# Editing an antibody against GH17692

An isoleucine on a loop between helices marks the site where an antibody Fv is modelled against GH17692, a protein from Drosophila grimshawi. The sequence used may represent a single domain. All structures and effects described here come from computation, not experiment.

Target: MADQYEVLESLALQESVETEILDKCRQSPNGATNMAELLADKRSHIAMPGIYLMAAMNLCSQGKVRVQQKGQHLTEDASTADNLIITLLN

Starting design: VH: EVQLVESGGDLVKPGGSLKLSCAASRFTYFYNYLSWVRQTPDKRLEWVATINLVVGIKYYPDSVKGRFTISRDNAKNTLYLQMSSLRSEDTAMYYCARHSIVSREYWGQGTSVTVSS VL: DVVMTQTPLSLPVSLGDQASISCRSSQSLLDDFGYFQLHWYLQKPGQSPKVLMYKASDRASGVSDRFSGSGSGTDFTLKISRVEAEDLGVYFCSQLLHVPITFGAGTKLELK

The two are predicted to dock like this:
């Protein structure tokens, strides 16, 4: 069934992106990264900001990271996802 | 199955405004994007706008940026395209589409917009 | 912008023929997750475009196994093993990886 396949593939993709986020945090001296660093070579890709934001929020809901909004209110432009700071917990 | 039905197309004068709607049978949120794509009278397909369903990030080509706004109402499973400052080159059949990185793409049947004096 | 070039622009066929349509992109369509974000659409006369193939080689629901998609990187091909009257129309390719999203100009599959 298309919906079941889509969910399974999406979860695998989400796990891959979550791993990347955690690895970036671990490589940082302060245990943190931000969406700008995560998306540095990916901004031309229509789907990438949404994928990374979803993954960060899922890690946050699991207690693995803290997500903070810096600066202005979110605009609806993809570039404003850059304002999010993701900090490793534990 | 996702079913998409567009509405709201009309004949409008240059400089006018129009709001298109796209009713979906349901939204799915996993890595899905909803778009408006138009087919101009010369039969070329041209992307107009995209929104991510979960976080609301929006994308536009330069040709419509500042004039068109994509939005959605998740509770109603409805996608919108607010068009303003309409020009004759905006004349087209407007389609609603759902994209996925990992899965299928779905298109509606279209709604016709004509911008003419 | 990523340019999508379709060849041929017109493809005359007889029913039962094999048909092959090419789509080339000016940049790679391989995403960071291993998918080719290249899709094929068929617009039959008097109808809206309908999705035929997604991710280069996956058939949409209800599409005959007479259709197959192949290719990688920048070069993609749609093949029809035995053309039927229901296959006539304009075939478009599109890329969904790079902003802006772009489409090919179309290939008209028509009877000789």
């Amino acid at each position: 069934m298309a919906d079941q396949y889509e969910v399974l593939e999406s979860l695998a993709l989400q796990e891959s992106v979550e791993t990347e986020i955690l690895d970036k945090c671990r490589q940082s001296p302060n245990g943190a990264t931000n969406m700008a660093e995560l998306l540095a070579d990916k901004r031309s890709h229509i789907a990438m900001p949404g994928i990374y934001l979803m993954a960060a929020m899922n890690l946050c809901s699991q207690g693995k990271v803290r997500v903070q909004q810096k600066g202005q209110h979110l605009t609806e432009d993809a570039s404003t996802a850059d304002n999010l700071i993701i900090t490793l917990l534990n | 199955e996702v079913q998409l039905v567009e509405s709201g197309g009309d004949l409008v004068k240059p400089g006018g405004s129009l709001k298109l709607s796209c009713a979906a049978s349901r939204f799915t949120y996993f890595y899905n994007y909803l778009s408006w794509v138009r087919q101009t009278p010369d039969k070329r397909l041209e992307w107009v706008a995209t929104i991510n369903l979960v976080v609301g990030i929006k994308y536009y080509p330069d040709s419509v940026k500042g004039r068109f706004t994509i939005s959605r109402d998740n509770a109603k499973n409805t996608l919108y395209l607010q068009m303003s400052s309409l020009r004759s080159e905006d004349t087209a059949m407007y389609y609603c589409a759902r994209h996925s990185i990992v899965s299928r793409e779905y298109w509606g049947q279209g709604t016709s917009v004509t911008v003419s004096s | 912008d990523v340019v999508m070039t379709q060849t041929p622009l017109s493809l005359p066929v007889s029913l039962g023929d094999q048909a092959s349509i090419s789509c080339r992109s000016s940049q790679s369509l391989l995403d960071d997750f291993g998918y080719f974000q290249l899709h094929w659409y068929l617009q039959k006369p008097g109808q809206s475009p309908k999705v035929l193939m997604y991710k280069a080689s996956d058939r949409a629901s209800g599409v005959s196994d007479r259709f197959s998609g192949s290719g990688s990187g920048t070069d993609f091909t749609l093949k029809i093993s035995r053309v039927e009257a229901e296959d006539l129309g304009v075939y478009f390719c599109s890329q969904l990886l790079h902003v802006p999203i772009t489409f090919g100009a179309g290939t008209k599959l028509e009877l000789k």

Binder residues carry HC (heavy chain) or LC (light chain), and unprefixed residues belong to the target. Numbering is sequential along each chain. At the start, both chains touch the loop isoleucine, Ile46, while CDR-H3 reaches Ala47, Ile51 and the acidic Glu6 and Glu9. Each round edits the running best and is compared with it.

## Round 1: HC I101F

HC I101F, in CDR-H3, is predicted to destabilize the complex. HC Ile101 packs against Ala47 and Ile51. Phenylalanine is also hydrophobic, but larger and flat. It yields no reliable model of the complex, so its contacts cannot explain the loss. The starting design remains the running best.

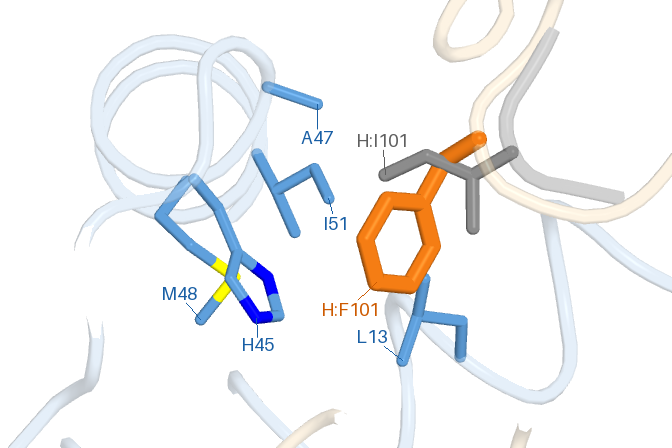
HC I101F is shown with target Leu13, Ala47, Met48 and Ile51, with the old side chain gray, the new one orange and target residues blue. Each close-up shows one of several predicted models, with close polar atoms joined by dashes; a bond that most other predictions lack is treated as absent in the text.

## Round 2: HC N52D, HC V55T and LC V99Y

Together, HC N52D, HC V55T and LC V99Y are predicted to stabilize the complex. In CDR-H2, HC Asn52 only grazes Gly50, whereas aspartate hydrogen-bonds to its backbone. HC Thr55 keeps valine's contact with Leu53 and adds Pro49. In CDR-L3, LC Tyr99 still packs against Ile46, although a backbone hydrogen bond to Ser44 disappears. A closer fit around Pro49 and Gly50 may help, but no edit can be credited individually. All three are carried forward.

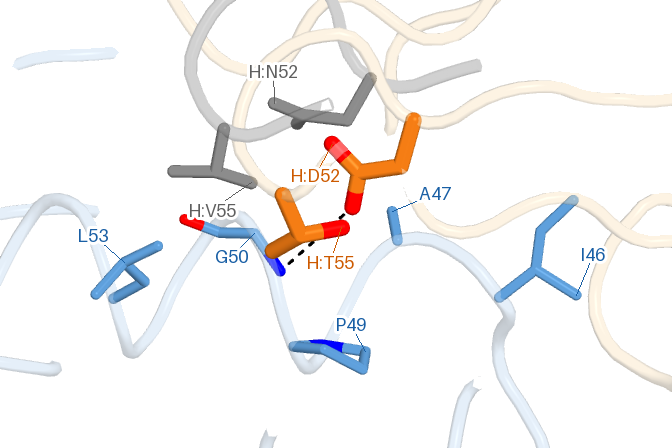
HC V55T and HC N52D are shown with target Ile46, Pro49, Gly50 and Leu53.

## Round 3: HC I57E

Predicted stability is essentially unchanged by HC I57E. This CDR-H2 isoleucine rests on Pro49 and Ala78, while glutamate hydrogen-bonds to Ser79 instead. Neighbouring HC Lys58 loses its salt bridge with Glu76, and HC Tyr31 gains a hydrogen bond to Gln14. The gains and losses may cancel, and the edit is not kept.

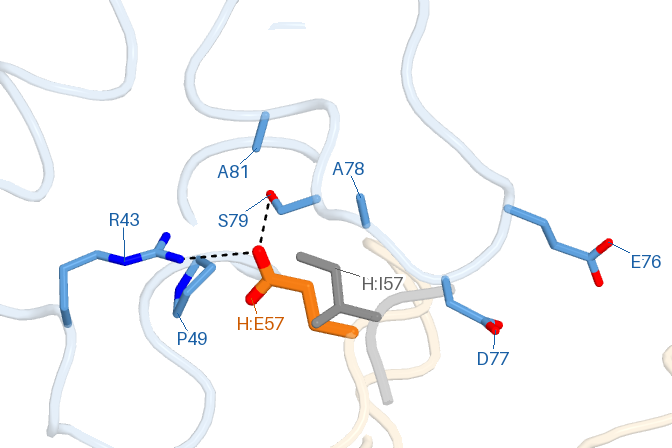
HC I57E is shown with target Pro49, Glu76, Ala78 and Ser79.

## Round 4: HC I101F

On the current running best, HC I101F leaves predicted stability about the same. The ring retains isoleucine's contacts with Ala47 and Ile51 and also reaches Leu13 and Met48, while the salt bridge from HC Lys58 to Glu76 is lost. Phenylalanine can evidently fit in this setting, but wider contact brings no net benefit. Isoleucine stays.

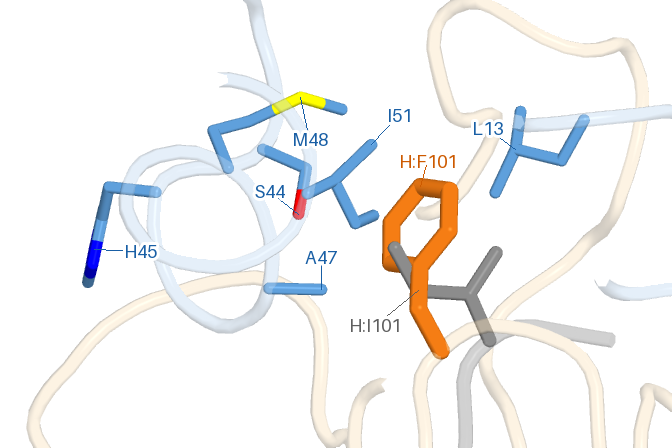
HC I101F is shown with target Leu13, Ala47, Met48 and Ile51.

## Round 5: LC H98Q

The CDR-L3 edit LC H98Q is predicted to stabilize the complex. Histidine brushes Ser44, and the more flexible glutamine only brushes Ser44 and Ile46, so local contacts explain little. Elsewhere, HC Tyr33 gains a hydrogen bond to the Gly50 backbone, and HC Tyr31 gains one to Glu6 as HC Arg98 loses its salt bridge there. The benefit may be indirect. The edit joins the running best.

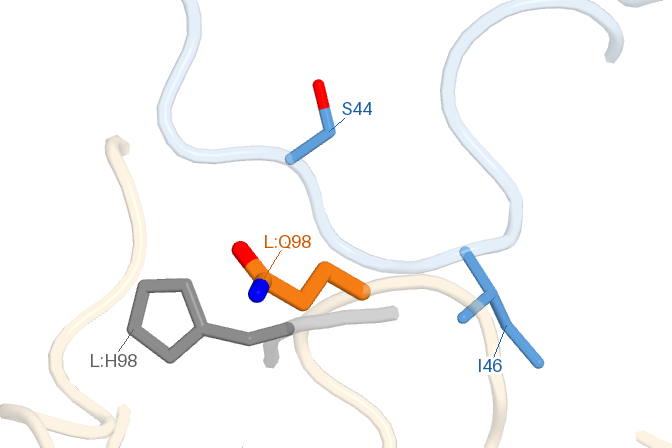
LC H98Q is shown with target Ser44 and Ile46.

## Round 6: HC Y31D

With HC Y31D, in CDR-H1, the complex is predicted to become more stable. Tyrosine packs against Glu6 and hydrogen-bonds to it, whereas aspartate makes only marginal contact with Met54. HC Tyr106 takes over as a hydrogen-bond partner for Glu6, and LC Asp32 gains contacts with Met48 and the Ser44 backbone, although HC Tyr33 loses its bonds to the Ala47 and Gly50 backbones. Removing the bulky ring may let other loops settle more favorably. The edit is kept.

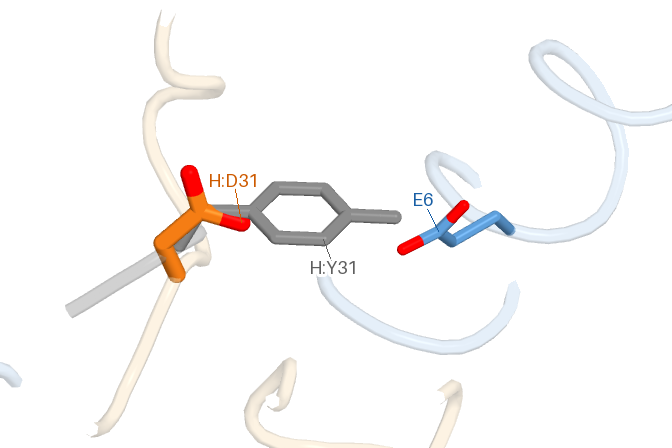
HC Y31D is shown with target Glu6.

## Round 7: HC I101F

Here HC I101F is predicted to destabilize the complex greatly. Isoleucine now packs against Ser10, Leu13 and Ile51. The ring keeps Ile51 but leaves the other two for Ala47, Gly50 and Met54, while LC Gln98 and LC Tyr99 lose His45. Across its three settings, phenylalanine is at best neutral, suggesting that room for a ring depends on the surrounding loops. Isoleucine is retained.

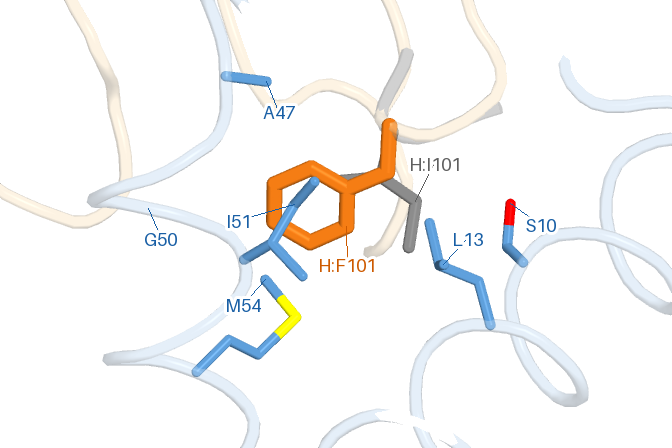
HC I101F is shown with target Ser10, Leu13, Ala47, Gly50, Ile51 and Met54.

## Round 8: HC V102H, LC F33E and LC S61M

A large destabilization is predicted for HC V102H, LC F33E and LC S61M combined. In the running best, HC Val102 packs against Glu9, Ser10 and Leu13, LC Phe33 covers Leu13, Val17 and Met48, and LC Ser61 has no consistent target contact. The variant gives no dependable binding geometry. Making two hydrophobic partners of Leu13 polar is a plausible cause, but this round cannot separate the edits. None is kept.

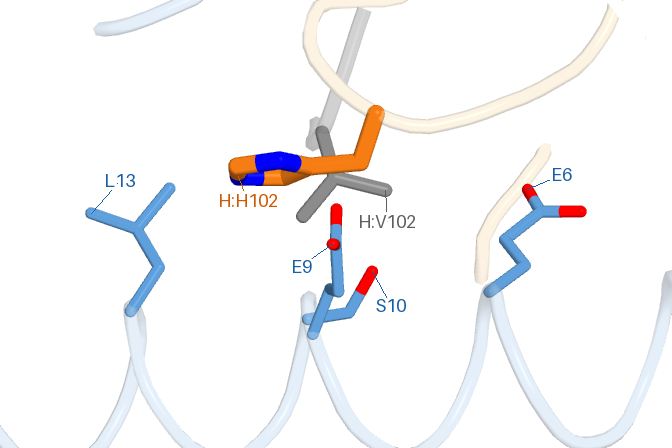
HC V102H is shown with target Glu6, Glu9, Ser10 and Leu13.

## Round 9: HC V54L

HC V54L, in CDR-H2, is predicted to destabilize the complex severely. Valine sits against Gly50, Leu53 and Met54, and the longer leucine loses Leu53. Farther away, LC Asp32 loses Met48 and its bond to the Ser44 backbone. Because glycine has no side chain, a compact valine can lie close to the helix there, and extra length may disturb that fit. Valine stays.

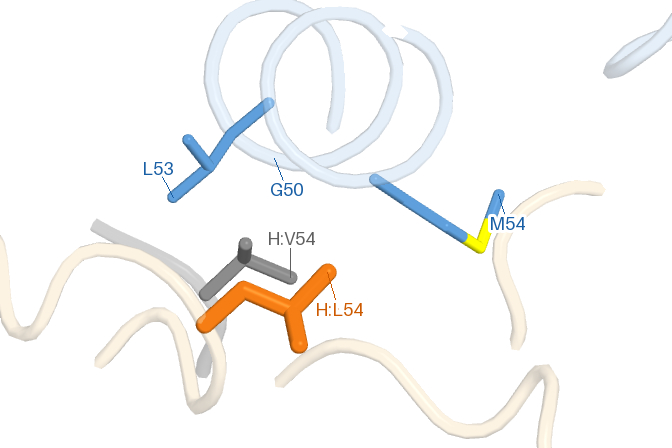
HC V54L is shown with target Gly50, Leu53 and Met54.

## Round 10: LC D32G

Predicted stability falls with LC D32G. This CDR-L1 aspartate packs against Lys42, Arg43 and Met48 and hydrogen-bonds to the backbones of Arg43 and Ser44. Glycine barely reaches Lys42 and Arg43. An acidic side chain suits this basic loop, and removing it probably costs an anchor that new His45 contacts from LC Asp31 and LC Gln37 cannot replace. The edit is dropped.

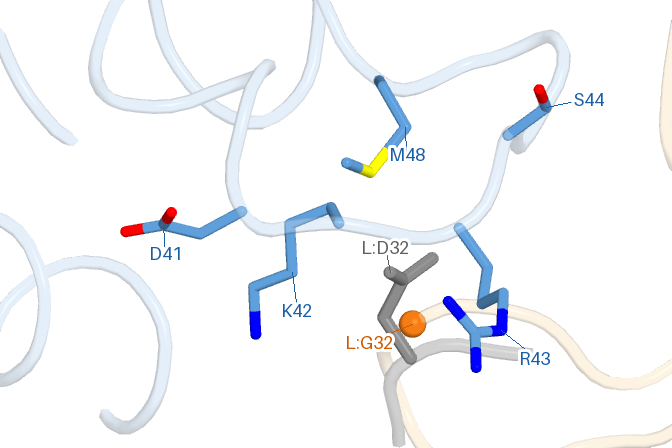
LC D32G is shown with target Lys42, Arg43, Ser44 and Met48.

## Round 11: HC I57E

In this setting, HC I57E is predicted to stabilize the complex. Isoleucine now lies against Asp77, a poor partner for a hydrocarbon side chain. Glutamate only skims Ser79 and Thr80, while HC Tyr29 gains contact with Gln14. A polar residue may suit this edge once isoleucine no longer packs on Pro49 and Ala78, which would fit the neutral result in round 3. The edit is carried forward.

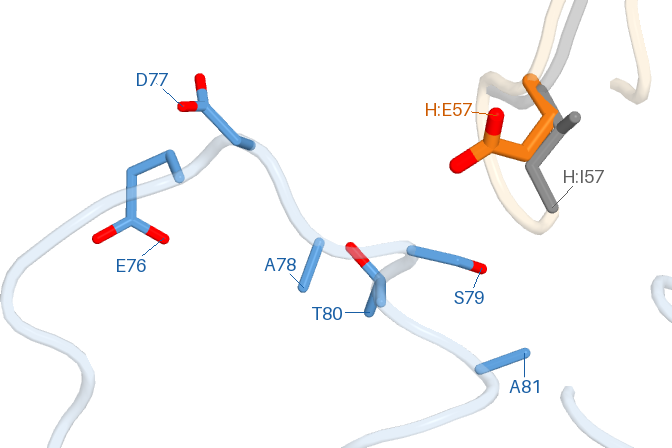
HC I57E is shown with target Asp77, Ser79 and Thr80.

## Round 12: LC L96I

LC L96I, in CDR-L3, makes no appreciable difference to predicted stability. Leucine lightly touches Ser44 and Ile46, and isoleucine lightly touches only Ile46. Exchanging isomers probably matters little where contact is so faint. The running best keeps leucine.

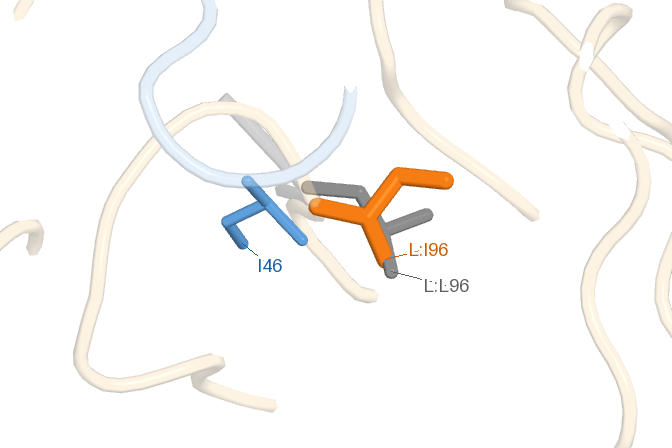
LC L96I is shown with target Ile46.

## Round 13: LC L30S

The CDR-L1 edit LC L30S is predicted to destabilize the complex markedly. Leucine packs against Arg43, whose long side chain offers a partly nonpolar surface, while serine makes no lasting contact. The binder shifts on the target, HC Tyr29 loses Gln14 and Met54, and HC Asn32 loses its bond to the Ala47 backbone. Leucine may therefore help position the whole Fv, and it stays.

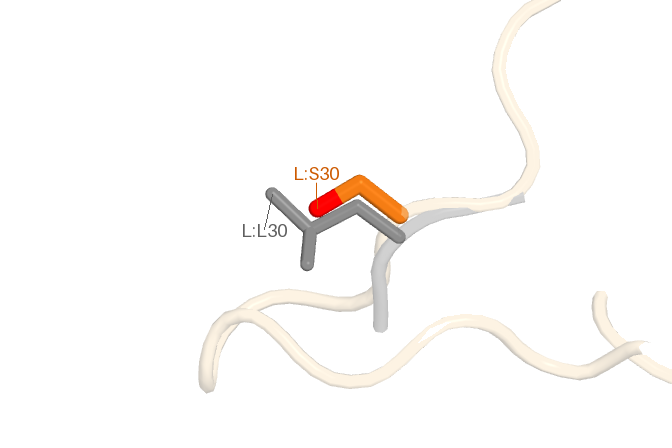
LC L30S is shown with the old binder superimposed on the new pose and no target residue near enough to be drawn.

## Round 14: LC S61I

A less stable complex is predicted for LC S61I, in CDR-L2. Serine has no persistent target contact, and isoleucine only grazes Ala2, which hardly explains the result. Across the interface, HC Tyr29 moves from Gln14 and Met54 to Glu6 and Val7, so the cost may be indirect. Serine is retained.

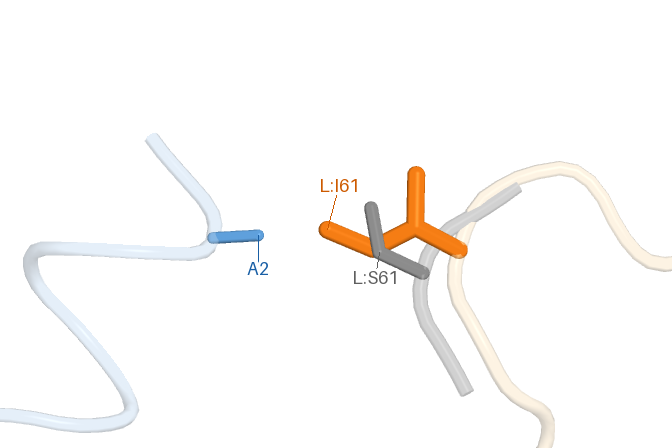
LC S61I is shown with target Ala2.

## Round 15: HC Y29H

HC Y29H, in CDR-H1, is predicted to destabilize the complex. Tyrosine packs against Gln14 and Met54 and hydrogen-bonds to Asn58. Histidine keeps only a faint contact with Met54. Its smaller ring probably lacks the reach to provide both packing and the hydrogen bond. The edit is not kept.

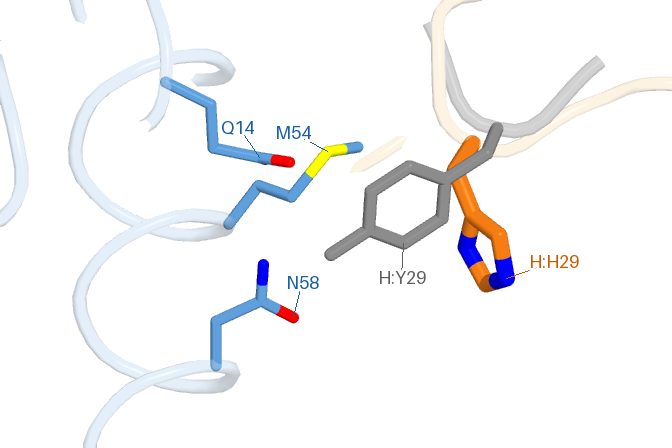
HC Y29H is shown with target Gln14, Met54 and Asn58.

## Round 16: LC F33E

On its own, LC F33E is predicted to destabilize the complex strongly. The CDR-L1 phenylalanine covers Leu13, Val17 and Met48, whereas glutamate holds no steady contact. Backbone hydrogen bonds to Ser44 and His45 also disappear. A carboxylate is probably ill suited to this hydrophobic patch. The edit could account for the loss in round 8, though that does not clear its companions. Phenylalanine stays.

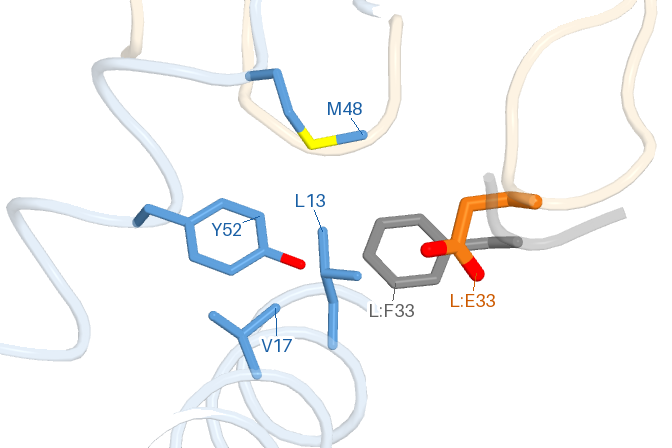
LC F33E is shown with target Leu13, Val17, Met48 and Tyr52.

## The final design

The overall best comes from round 11 and carries HC Y31D, N52D, V55T and I57E with LC H98Q and V99Y. Its interface is modelled with confidence, and the complex is predicted to be far more stable than at the start.

Final design: VH: EVQLVESGGDLVKPGGSLKLSCAASRFTYFDNYLSWVRQTPDKRLEWVATIDLVTGEKYYPDSVKGRFTISRDNAKNTLYLQMSSLRSEDTAMYYCARHSIVSREYWGQGTSVTVSS VL: DVVMTQTPLSLPVSLGDQASISCRSSQSLLDDFGYFQLHWYLQKPGQSPKVLMYKASDRASGVSDRFSGSGSGTDFTLKISRVEAEDLGVYFCSQLLQYPITFGAGTKLELK

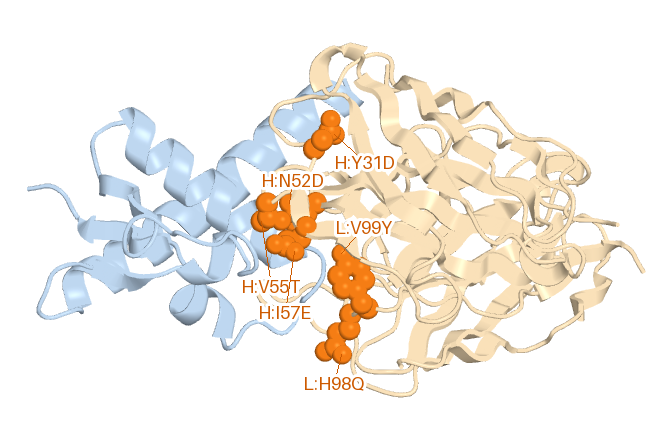
The final complex is shown with the target pale blue, the binder pale orange and side chains that differ from the start as orange spheres.

## What this target wants

The predictions favor hydrophobic side chains of the appropriate shape on the helices: an aromatic LC Phe33 over Leu13, Val17 and Met48, a branched HC Ile101 against Leu13 and Ile51, and a compact HC Val54 at Gly50. HC Tyr29 supplies a ring and a hydroxyl that reaches Asn58.

Along the target loop, the models favor LC Leu30 against Arg43 and an acidic LC Asp32 bonding to the backbone. HC Asp52, HC Thr55 and LC Tyr99, which covers Ile46, are supported only as a group. Polar residues are favored at HC 31, HC 57 and LC 98, despite little direct contact when introduced. In the final model, Glu6 takes hydrogen bonds from HC Ser100 and HC Tyr106, and Glu9 pairs with HC Arg104 and LC Lys55, though these positions are untested.

The predictions argue against charge on the hydrophobic patch, extra bulk at HC 54 or HC 101, isoleucine at LC 61, and smaller side chains at HC 29, LC 30 or LC 32.